Client: The target is a TonB family protein from Hydrogenophaga.

Target sequence: MKAITVVAPDYPKWISKVHSGSVLIRFTINPLGLVTGVTPRPDDNPELVRLMTEALETWRFEPPLRDGKPTSVRMNLPFRFAVQ

Starting nanobody, numbered sequentially: QVQLQESGGGLVQAGGSLRLSCAASGNTSRIYRMGWYRQAPGKEREFVAGITTGGSIRYADSVKGRFTISRDNAKNTVYLQMNSLKPEDTAVYYCAVTHRYRGGVEFPLPYWGQGTQVTVSS

The predicted pose of the binder on its target:
């Protein structure tokens, strides 16, 4: 599975001084290579979740394949936001 | 770009051991962390273990004490020693790299390996 477009969230220095840490986000890469079903944990930092979700919704992948056929891939991945 | 090659998967009885390897090649200069993720049929891909270029190590709670990650920085290769394997460890194991992007955000994309199957029978 290859990414076509992956853009980091807009995480400016002044936000990083107030909001930092890790968030764990579930999402699906569908058979068209689009991100759907973005679901954060309830107690993760809501500002970091918002920033990451905005970026995730712009991501594009080559359609994931299973046995040569387009498929969906479910992800549950950590994203780390470090103080700048 | 970066290419990742996993190896070392196989079939093993519960309680057994396997050692996975992942070699990174291509443009490796931006690699900050290399790690292992796994995905069982019908489940989500999830974090297993990771190691930074500086040697900082993290494990998922479900594998602590059983799995050991290590790195050969000269070869851009990471290893996952898996001991005391359980049937619930059955999954495809993926190597991935994490870059530190501008602005201090880290995530394990866009570079994933093809995966190596680990099957643990009871």
């Amino acid at each position: 599975m290859k990414a076509i477009t992956v853009v980091a969230p807009d995480y400016p220095k002044w936000i990083s001084k107030v909001h930092s840490g890790s968030v764990l986000i579930r999402f699906t890469i569908n058979p068209l290579g689009l991100v759907t079903g973005v679901t954060p944990r309830p107690d993760d930092n809501p500002e970091l979740v918002r920033l990451m979700t905005e970026a995730l919704e712009t991501w594009r992948f080559e359609p994931p394949l299973r046995d040569g056929k387009p498929t969906s891939v479910r992800m549950n991945l950590p994203f780390r936001f470090a103080v700048q | 770009q970066v290419q990742l090659q996993e190896s070392g998967g196989g079939l093993v009885q519960a309680g057994g051991s396997l050692r996975l390897s992942c070699a990174a090649s291509g443009n490796t200069s931006r690699i900050y962390r290399m790690g292992w993720y796994r995905q069982a049929p019908g489940k989500e891909r999830e974090f297993v273990a990771g190691i930074t270029t500086g040697g900082s190590i993290r494990y998922a709670d479900s594998v602590k004490g059983r799995f050991t990650i290590s790195r050969d920085n000269a070869k851009n290769t990471v290893y996952l020693q898996m001991n005391s394997l359980k049937p619930e460890d059955t999954a495809v194991y993926y190597c991935a790299v994490t870059h530190r992007y501008r602005g201090g955000v880290e995530f394990p994309l866009p570079y994933w390996g093809q995966g190596t199957q680990v099957t643990v029978s009871s």

Consultant: Every structure and effect discussed here is a computed prediction, with no experimental confirmation.

Client: F107, in the binder's CDR3 loop, rests against target V6, A8, W59 and F79. How does F107→A alter predicted recognition?

Consultant: Recognition worsens, so the starting design remains the baseline. Alanine keeps only the contact with target F79, and is probably too small to cover this hydrophobic patch.

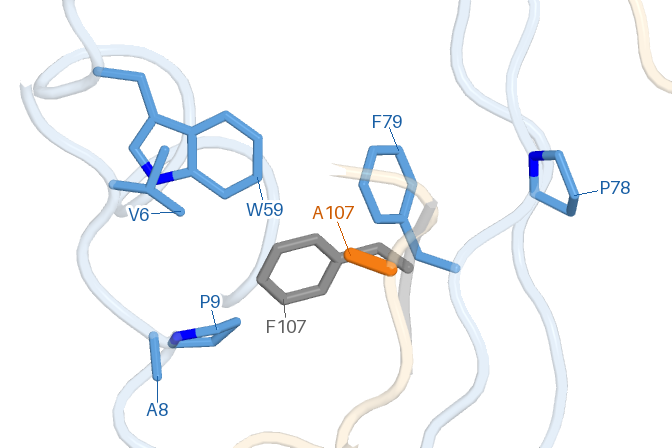
F107→A beside target V6, A8, W59 and F79, with the old side chain gray, the new one orange and target residues blue. Only one of the repeated predictions is pictured each time, with dashes for its possible hydrogen bonds; the text goes by what most predictions agree on, which may be fewer bonds.

Client: Binder L109, also in CDR3, lies against target W59 and F61. Would L109→I make the binder better?

Consultant: Probably not; it looks far worse, and no reliable complex is predicted. Isoleucine is just as hydrophobic, but it branches next to the backbone, which may restrict the shape the loop can take.

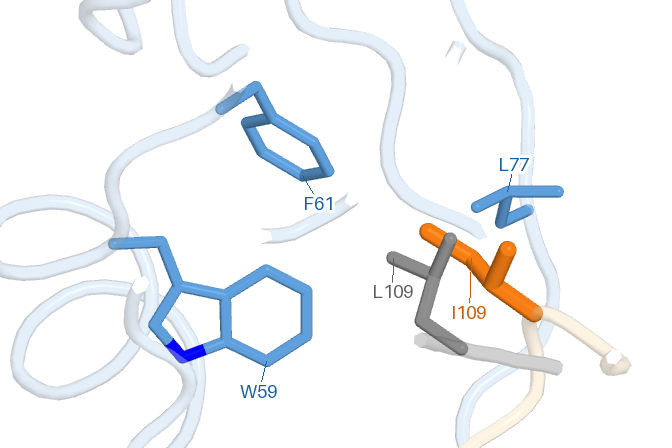
L109→I with target W59, F61 and L77.

Client: The backbone of binder G103, in CDR3, hydrogen-bonds to target Q84. True or false: G103→A would favor binding.

Consultant: False; it is predicted to disfavor binding. Alanine only grazes Q84 and the hydrogen bond goes, although binder R58 gains a contact with target R80. The loop may need a backbone bend that comes easily only to glycine.

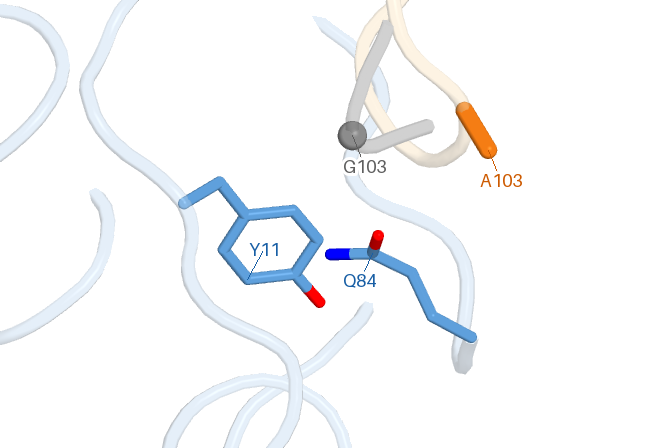
G103→A with target Y11 and Q84.

Client: Y101 in the binder's CDR3 touches target A8. Is Y101→L likely to gain or lose affinity?

Consultant: It is likely to lose affinity. Leucine still touches A8, so the contacts don't explain the loss. The flat aromatic ring may fit better or help support the loop.

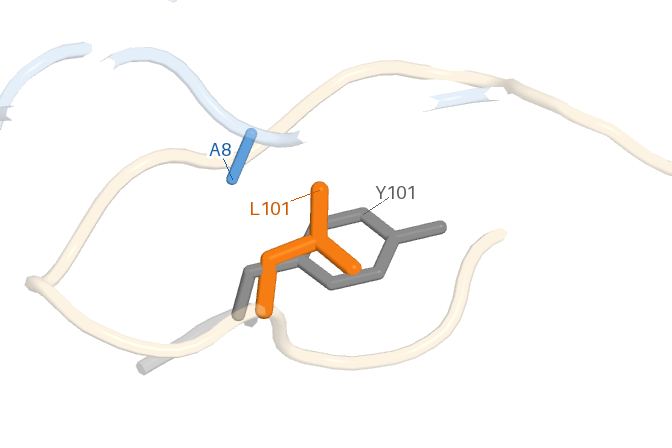
Y101→L with target A8.

Client: Back to binder L109, against target W59 and F61. Rate L109→G: helps, hurts, or neutral?

Consultant: It helps in the prediction and becomes the baseline. Glycine makes no lasting contact with the target, so leucine's packing appears dispensable. Taken with the isoleucine result, this suggests that backbone freedom matters more here than hydrophobic bulk.

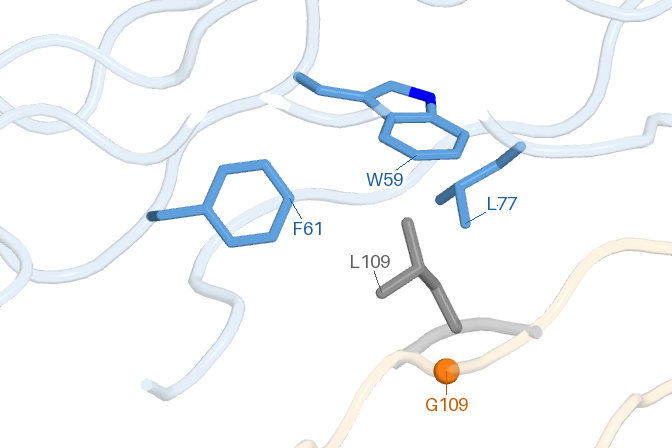
L109→G with target W59, F61 and L77.

Client: In this baseline, CDR3 residue R102 forms a salt bridge with target D10. How does R102→A alter recognition?

Consultant: Predicted recognition is essentially unchanged, so R102 stays. The bridge disappears, while binder P108 picks up target F79. Salt bridges exposed to water often contribute little, which may be the case here.

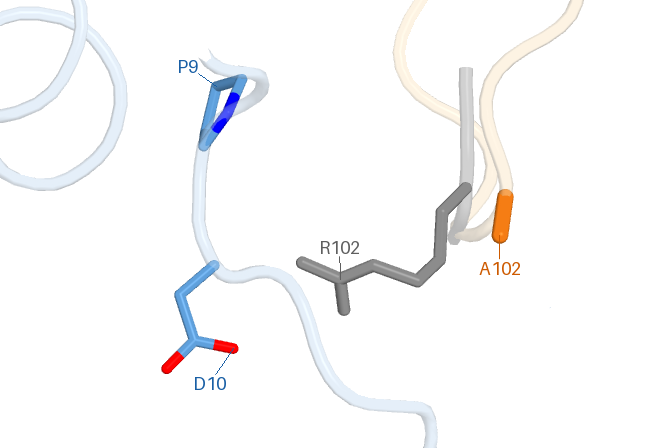
R102→A with target P9 and D10.

Client: Binder F107 still covers target V6, A8, W59 and F79. Would F107→V be an improvement?

Consultant: Probably not; it looks about the same, and F107 stays. Valine keeps target W59 and F79, and binder P108 also reaches F79. A medium hydrophobic side chain may suffice where alanine falls short, though alanine's result comes from a different baseline.

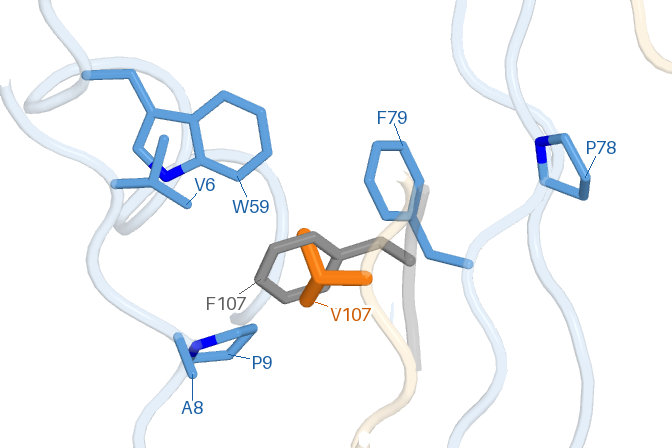
F107→V with target V6, A8, W59 and F79.

Client: G104 in the binder's CDR3 makes a backbone-to-backbone hydrogen bond with target A82. True or false: G104→F would favor binding.

Consultant: False; it is predicted to disfavor binding strongly. The binder no longer settles into a trustworthy position. Pairing with the end of this target strand may require a backbone shape that a side chain makes costly.

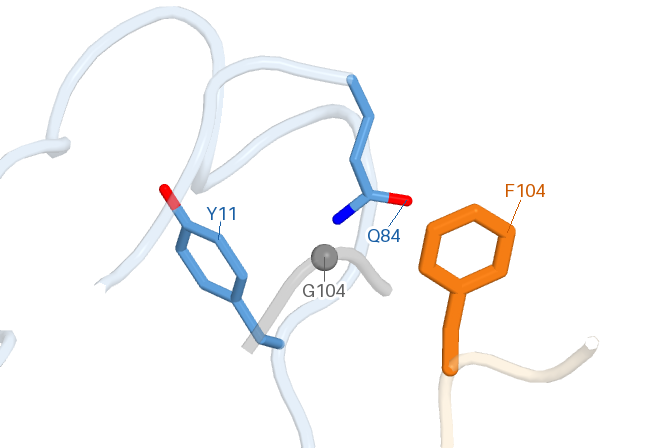
G104→F laid onto the baseline pose, with target Y11 and Q84.

Client: Assess G104→Y, at the same backbone link to target A82. Is it likely to gain or lose affinity?

Consultant: It is likely to lose a great deal, again without a dependable complex. Tyrosine adds a hydroxyl to the ring, which would do nothing to relieve a strained backbone.

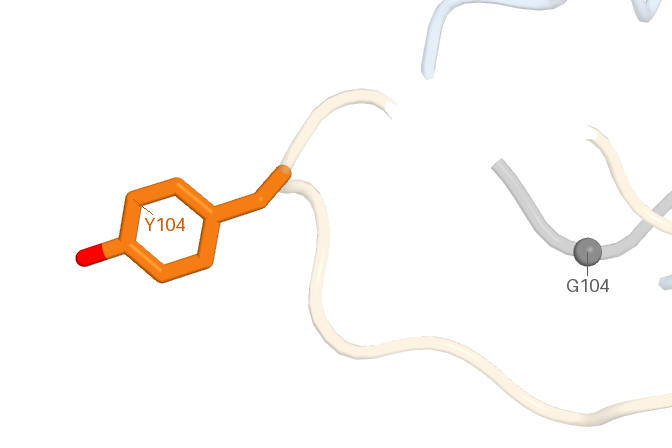
G104→Y laid onto the baseline pose, with no target residue close enough to draw.

Client: Rate G104→Q, which puts a flexible, polar side chain at that link to target A82: helps, hurts, or neutral?

Consultant: It hurts badly in the prediction, leaving the binding position uncertain. The trouble therefore seems to go beyond aromatic rings, and may lie in giving up glycine at all.

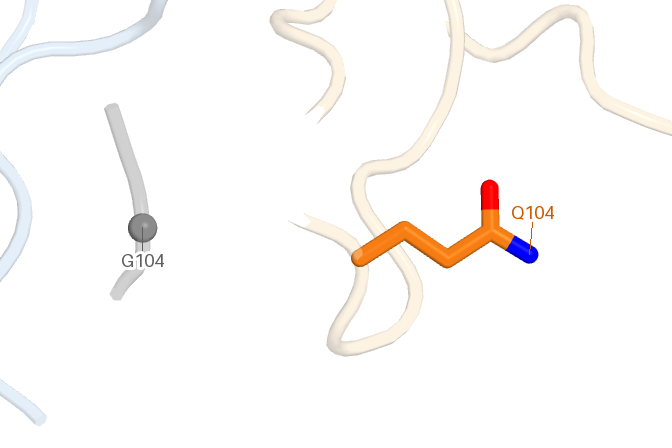
G104→Q laid onto the baseline pose, with no target residue close enough to draw.

Client: CDR3 residue V105 nestles among target P9, Y11 and F81. How does V105→T alter recognition?

Consultant: Predicted recognition worsens sharply, and no convincing complex emerges. Threonine has nearly valine's shape but trades a methyl for a hydroxyl. Burying that polar group among these rings probably costs it its water without supplying a good replacement partner.

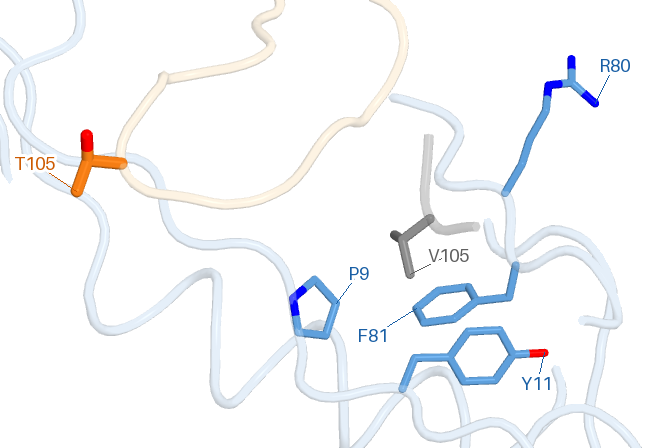
V105→T laid onto the baseline pose, with target P9, Y11, R80 and F81.

Client: Would G103→L make the binder better, at the glycine whose backbone bonds to target Q84?

Consultant: Probably not; it looks far worse, with no reliable placement on the target. Since even alanine is unfavorable, this position seems to need glycine's flexibility, and leucine's bulk may add crowding.

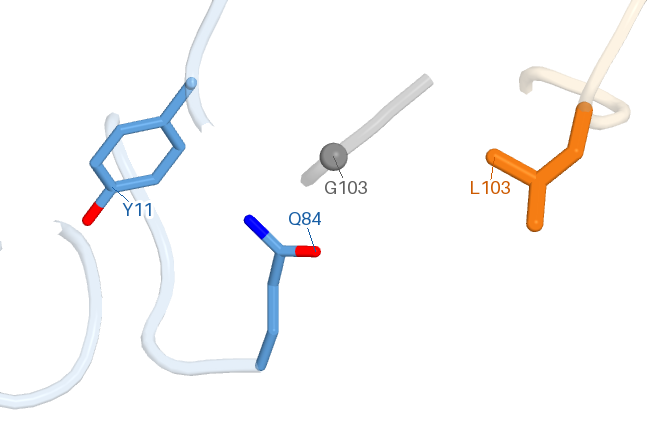
G103→L laid onto the baseline pose, with target Y11 and Q84.

Client: P110 in the binder's CDR3 only brushes target A3 and V6. True or false: P110→H would favor binding.

Consultant: True, according to the prediction, and it joins L109→G in the baseline. Histidine lies against both residues and forms a backbone-to-backbone hydrogen bond with A3, while binder P108 gains target F79. Proline has a constrained backbone and no amide hydrogen, so replacing it may let the loop meet the target's N-terminal stretch more closely.

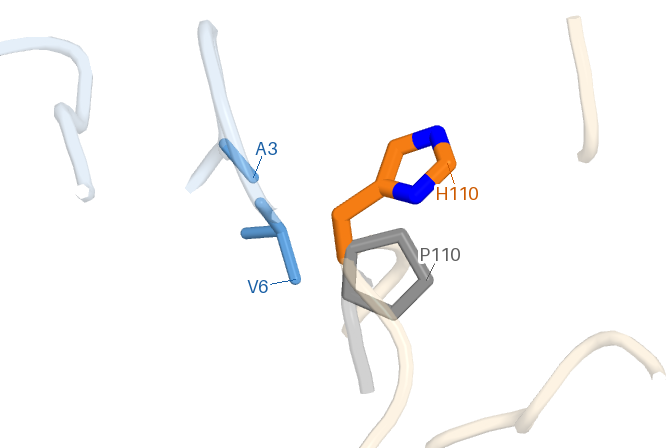
P110→H with target A3 and V6.

Client: With H110 in place, binder G104 still pairs with target A82. Is G104→Q likely to gain or lose affinity now?

Consultant: It is likely to lose heavily, and the complex is again unresolved. The gain at binder position 110 apparently does nothing to relax the need for glycine here.

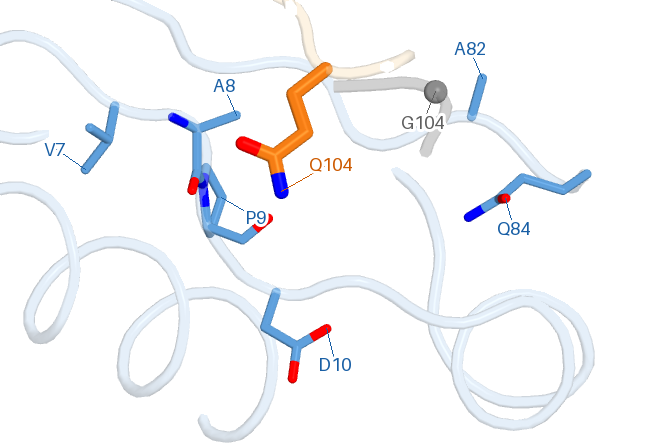
G104→Q laid onto the baseline pose, with target A8, P9, A82 and Q84.

Client: CDR3 residue P108 now sits against target L77 and F79. Rate P108→S: helps, hurts, or neutral?

Consultant: It is predicted to hurt severely, with no credible bound arrangement. Serine gives up both a nonpolar ring suited to those residues and proline's hold on the backbone. Either loss could be responsible.

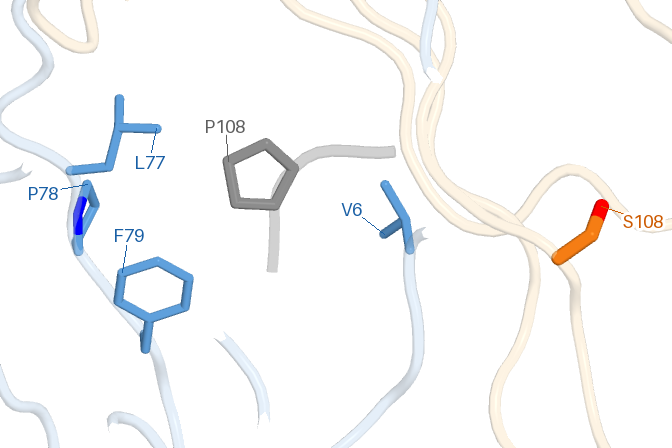
P108→S laid onto the baseline pose, with target V6, L77, P78 and F79.

Client: How does G104→L alter recognition, at the binder's backbone bond to target A82?

Consultant: Recognition is predicted to worsen greatly, and the binder finds no dependable position. An aliphatic side chain fares like the polar and aromatic ones, which again points to backbone geometry or lack of room.

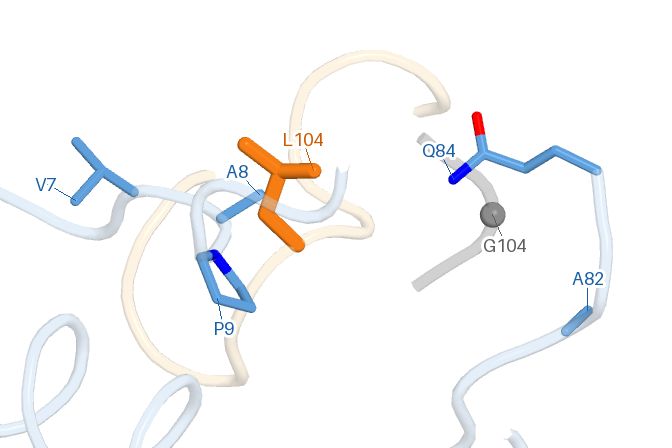
G104→L laid onto the baseline pose, with target A8, P9, A82 and Q84.

Client: Would G104→F, at that same pairing with target A82, improve the baseline that carries H110?

Consultant: Probably not; it looks far worse here too, with no trustworthy complex. Every replacement examined is large, so size and loss of flexibility can't be separated as causes.

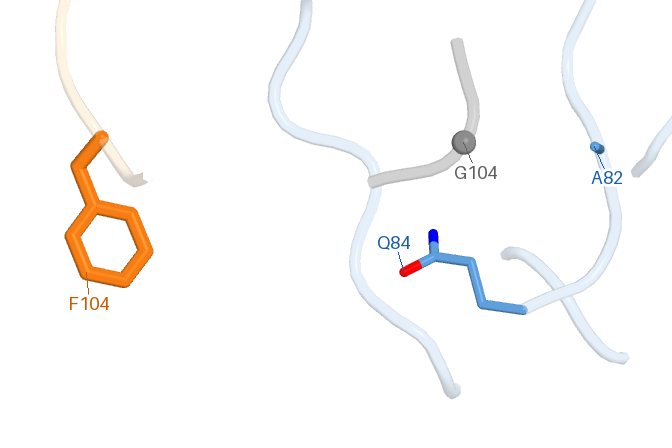
G104→F laid onto the baseline pose, with target A82 and Q84.

Client: R33, in the binder's CDR1, makes only glancing contact with target R80. True or false: R33→E would favor binding.

Consultant: True in the prediction, and it enters the baseline. Glutamate has no persistent target contact, and the binder actually loses some packing: F47 with target P78, R58 with target R80, and P108 with target F79. The likely explanation is electrostatic, since a positive charge near target R80 becomes a negative one, which can help without touching.

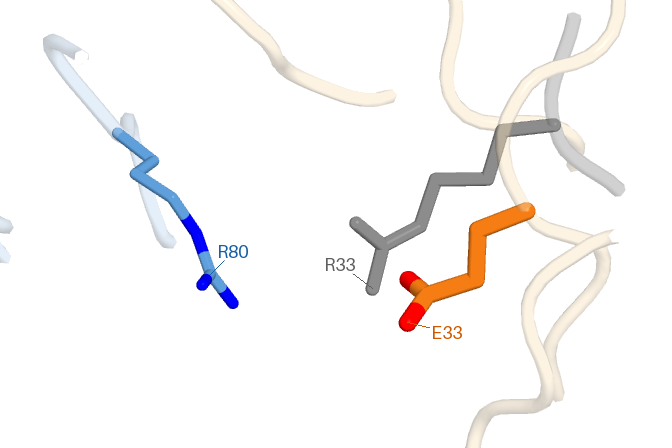
R33→E with target R80.

Client: Binder H110 now leans on target V6. Is H110→T likely to gain or lose affinity?

Consultant: Likely neither; predicted affinity holds, and H110 stays. Threonine only skims target A3 and V6, while binder F47 regains target P78. This suggests that the earlier gain owes more to removing proline than to histidine itself.

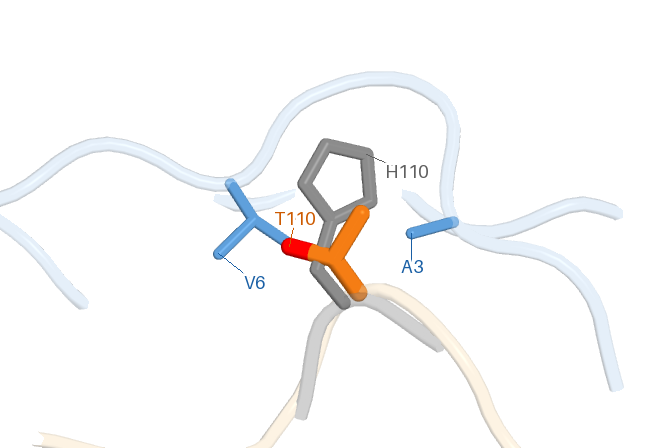
H110→T with target A3 and V6.

Client: Which design comes out best overall?

Consultant: The one carrying R33→E + L109→G + P110→H. Its interface is confidently modelled, and it is predicted to be far better than the start.

Final sequence: QVQLQESGGGLVQAGGSLRLSCAASGNTSRIYEMGWYRQAPGKEREFVAGITTGGSIRYADSVKGRFTISRDNAKNTVYLQMNSLKPEDTAVYYCAVTHRYRGGVEFPGHYWGQGTQVTVSS

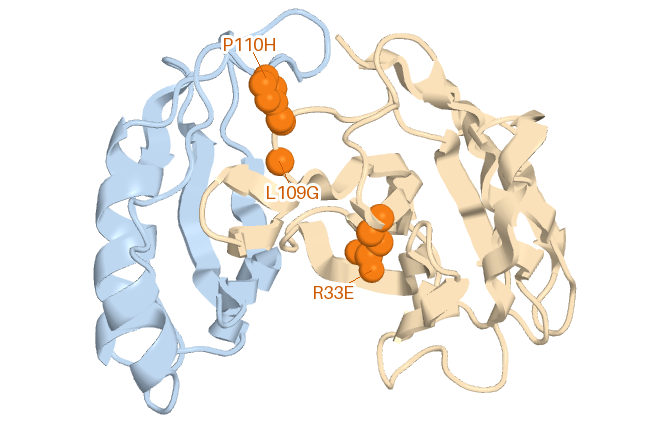
The whole final complex, with the target pale blue, the binder pale orange and the side chains that differ from the start as orange spheres.

Client: What does this target want from a binder?

Consultant: The predictions favor a CDR3 that follows the target's strand, with backbone hydrogen bonds from binder G104 to target A82 and from binder E106 to target R80. They favor keeping glycine at binder positions 103 and 104, where every replacement tried is unfavorable.

Hydrophobic side chains seem to anchor that loop: binder V105 among target P9, Y11 and F81, phenylalanine or valine at 107 against target W59 and F79, and P108 against target L77. Tyrosine is preferred to leucine at binder position 101. Further along, the predictions favor glycine at 109 and histidine or threonine at 110. Near target R80 they favor negative charge, with binder E33 in the vicinity and E106 forming a salt bridge, whereas binder R102's bridge looks optional.

The binder's framework also contributes in the model, though no mutation probes it. Q39, G42 and R45 hydrogen-bond to target R74, E44 forms a salt bridge with target R26, and Y37 and W112 cover target L77.

In the binder, the predictions argue against polar swaps like threonine at 105 or serine at 108, alanine at 107, isoleucine at 109, proline at 110, and a positive charge at 33 near target R80.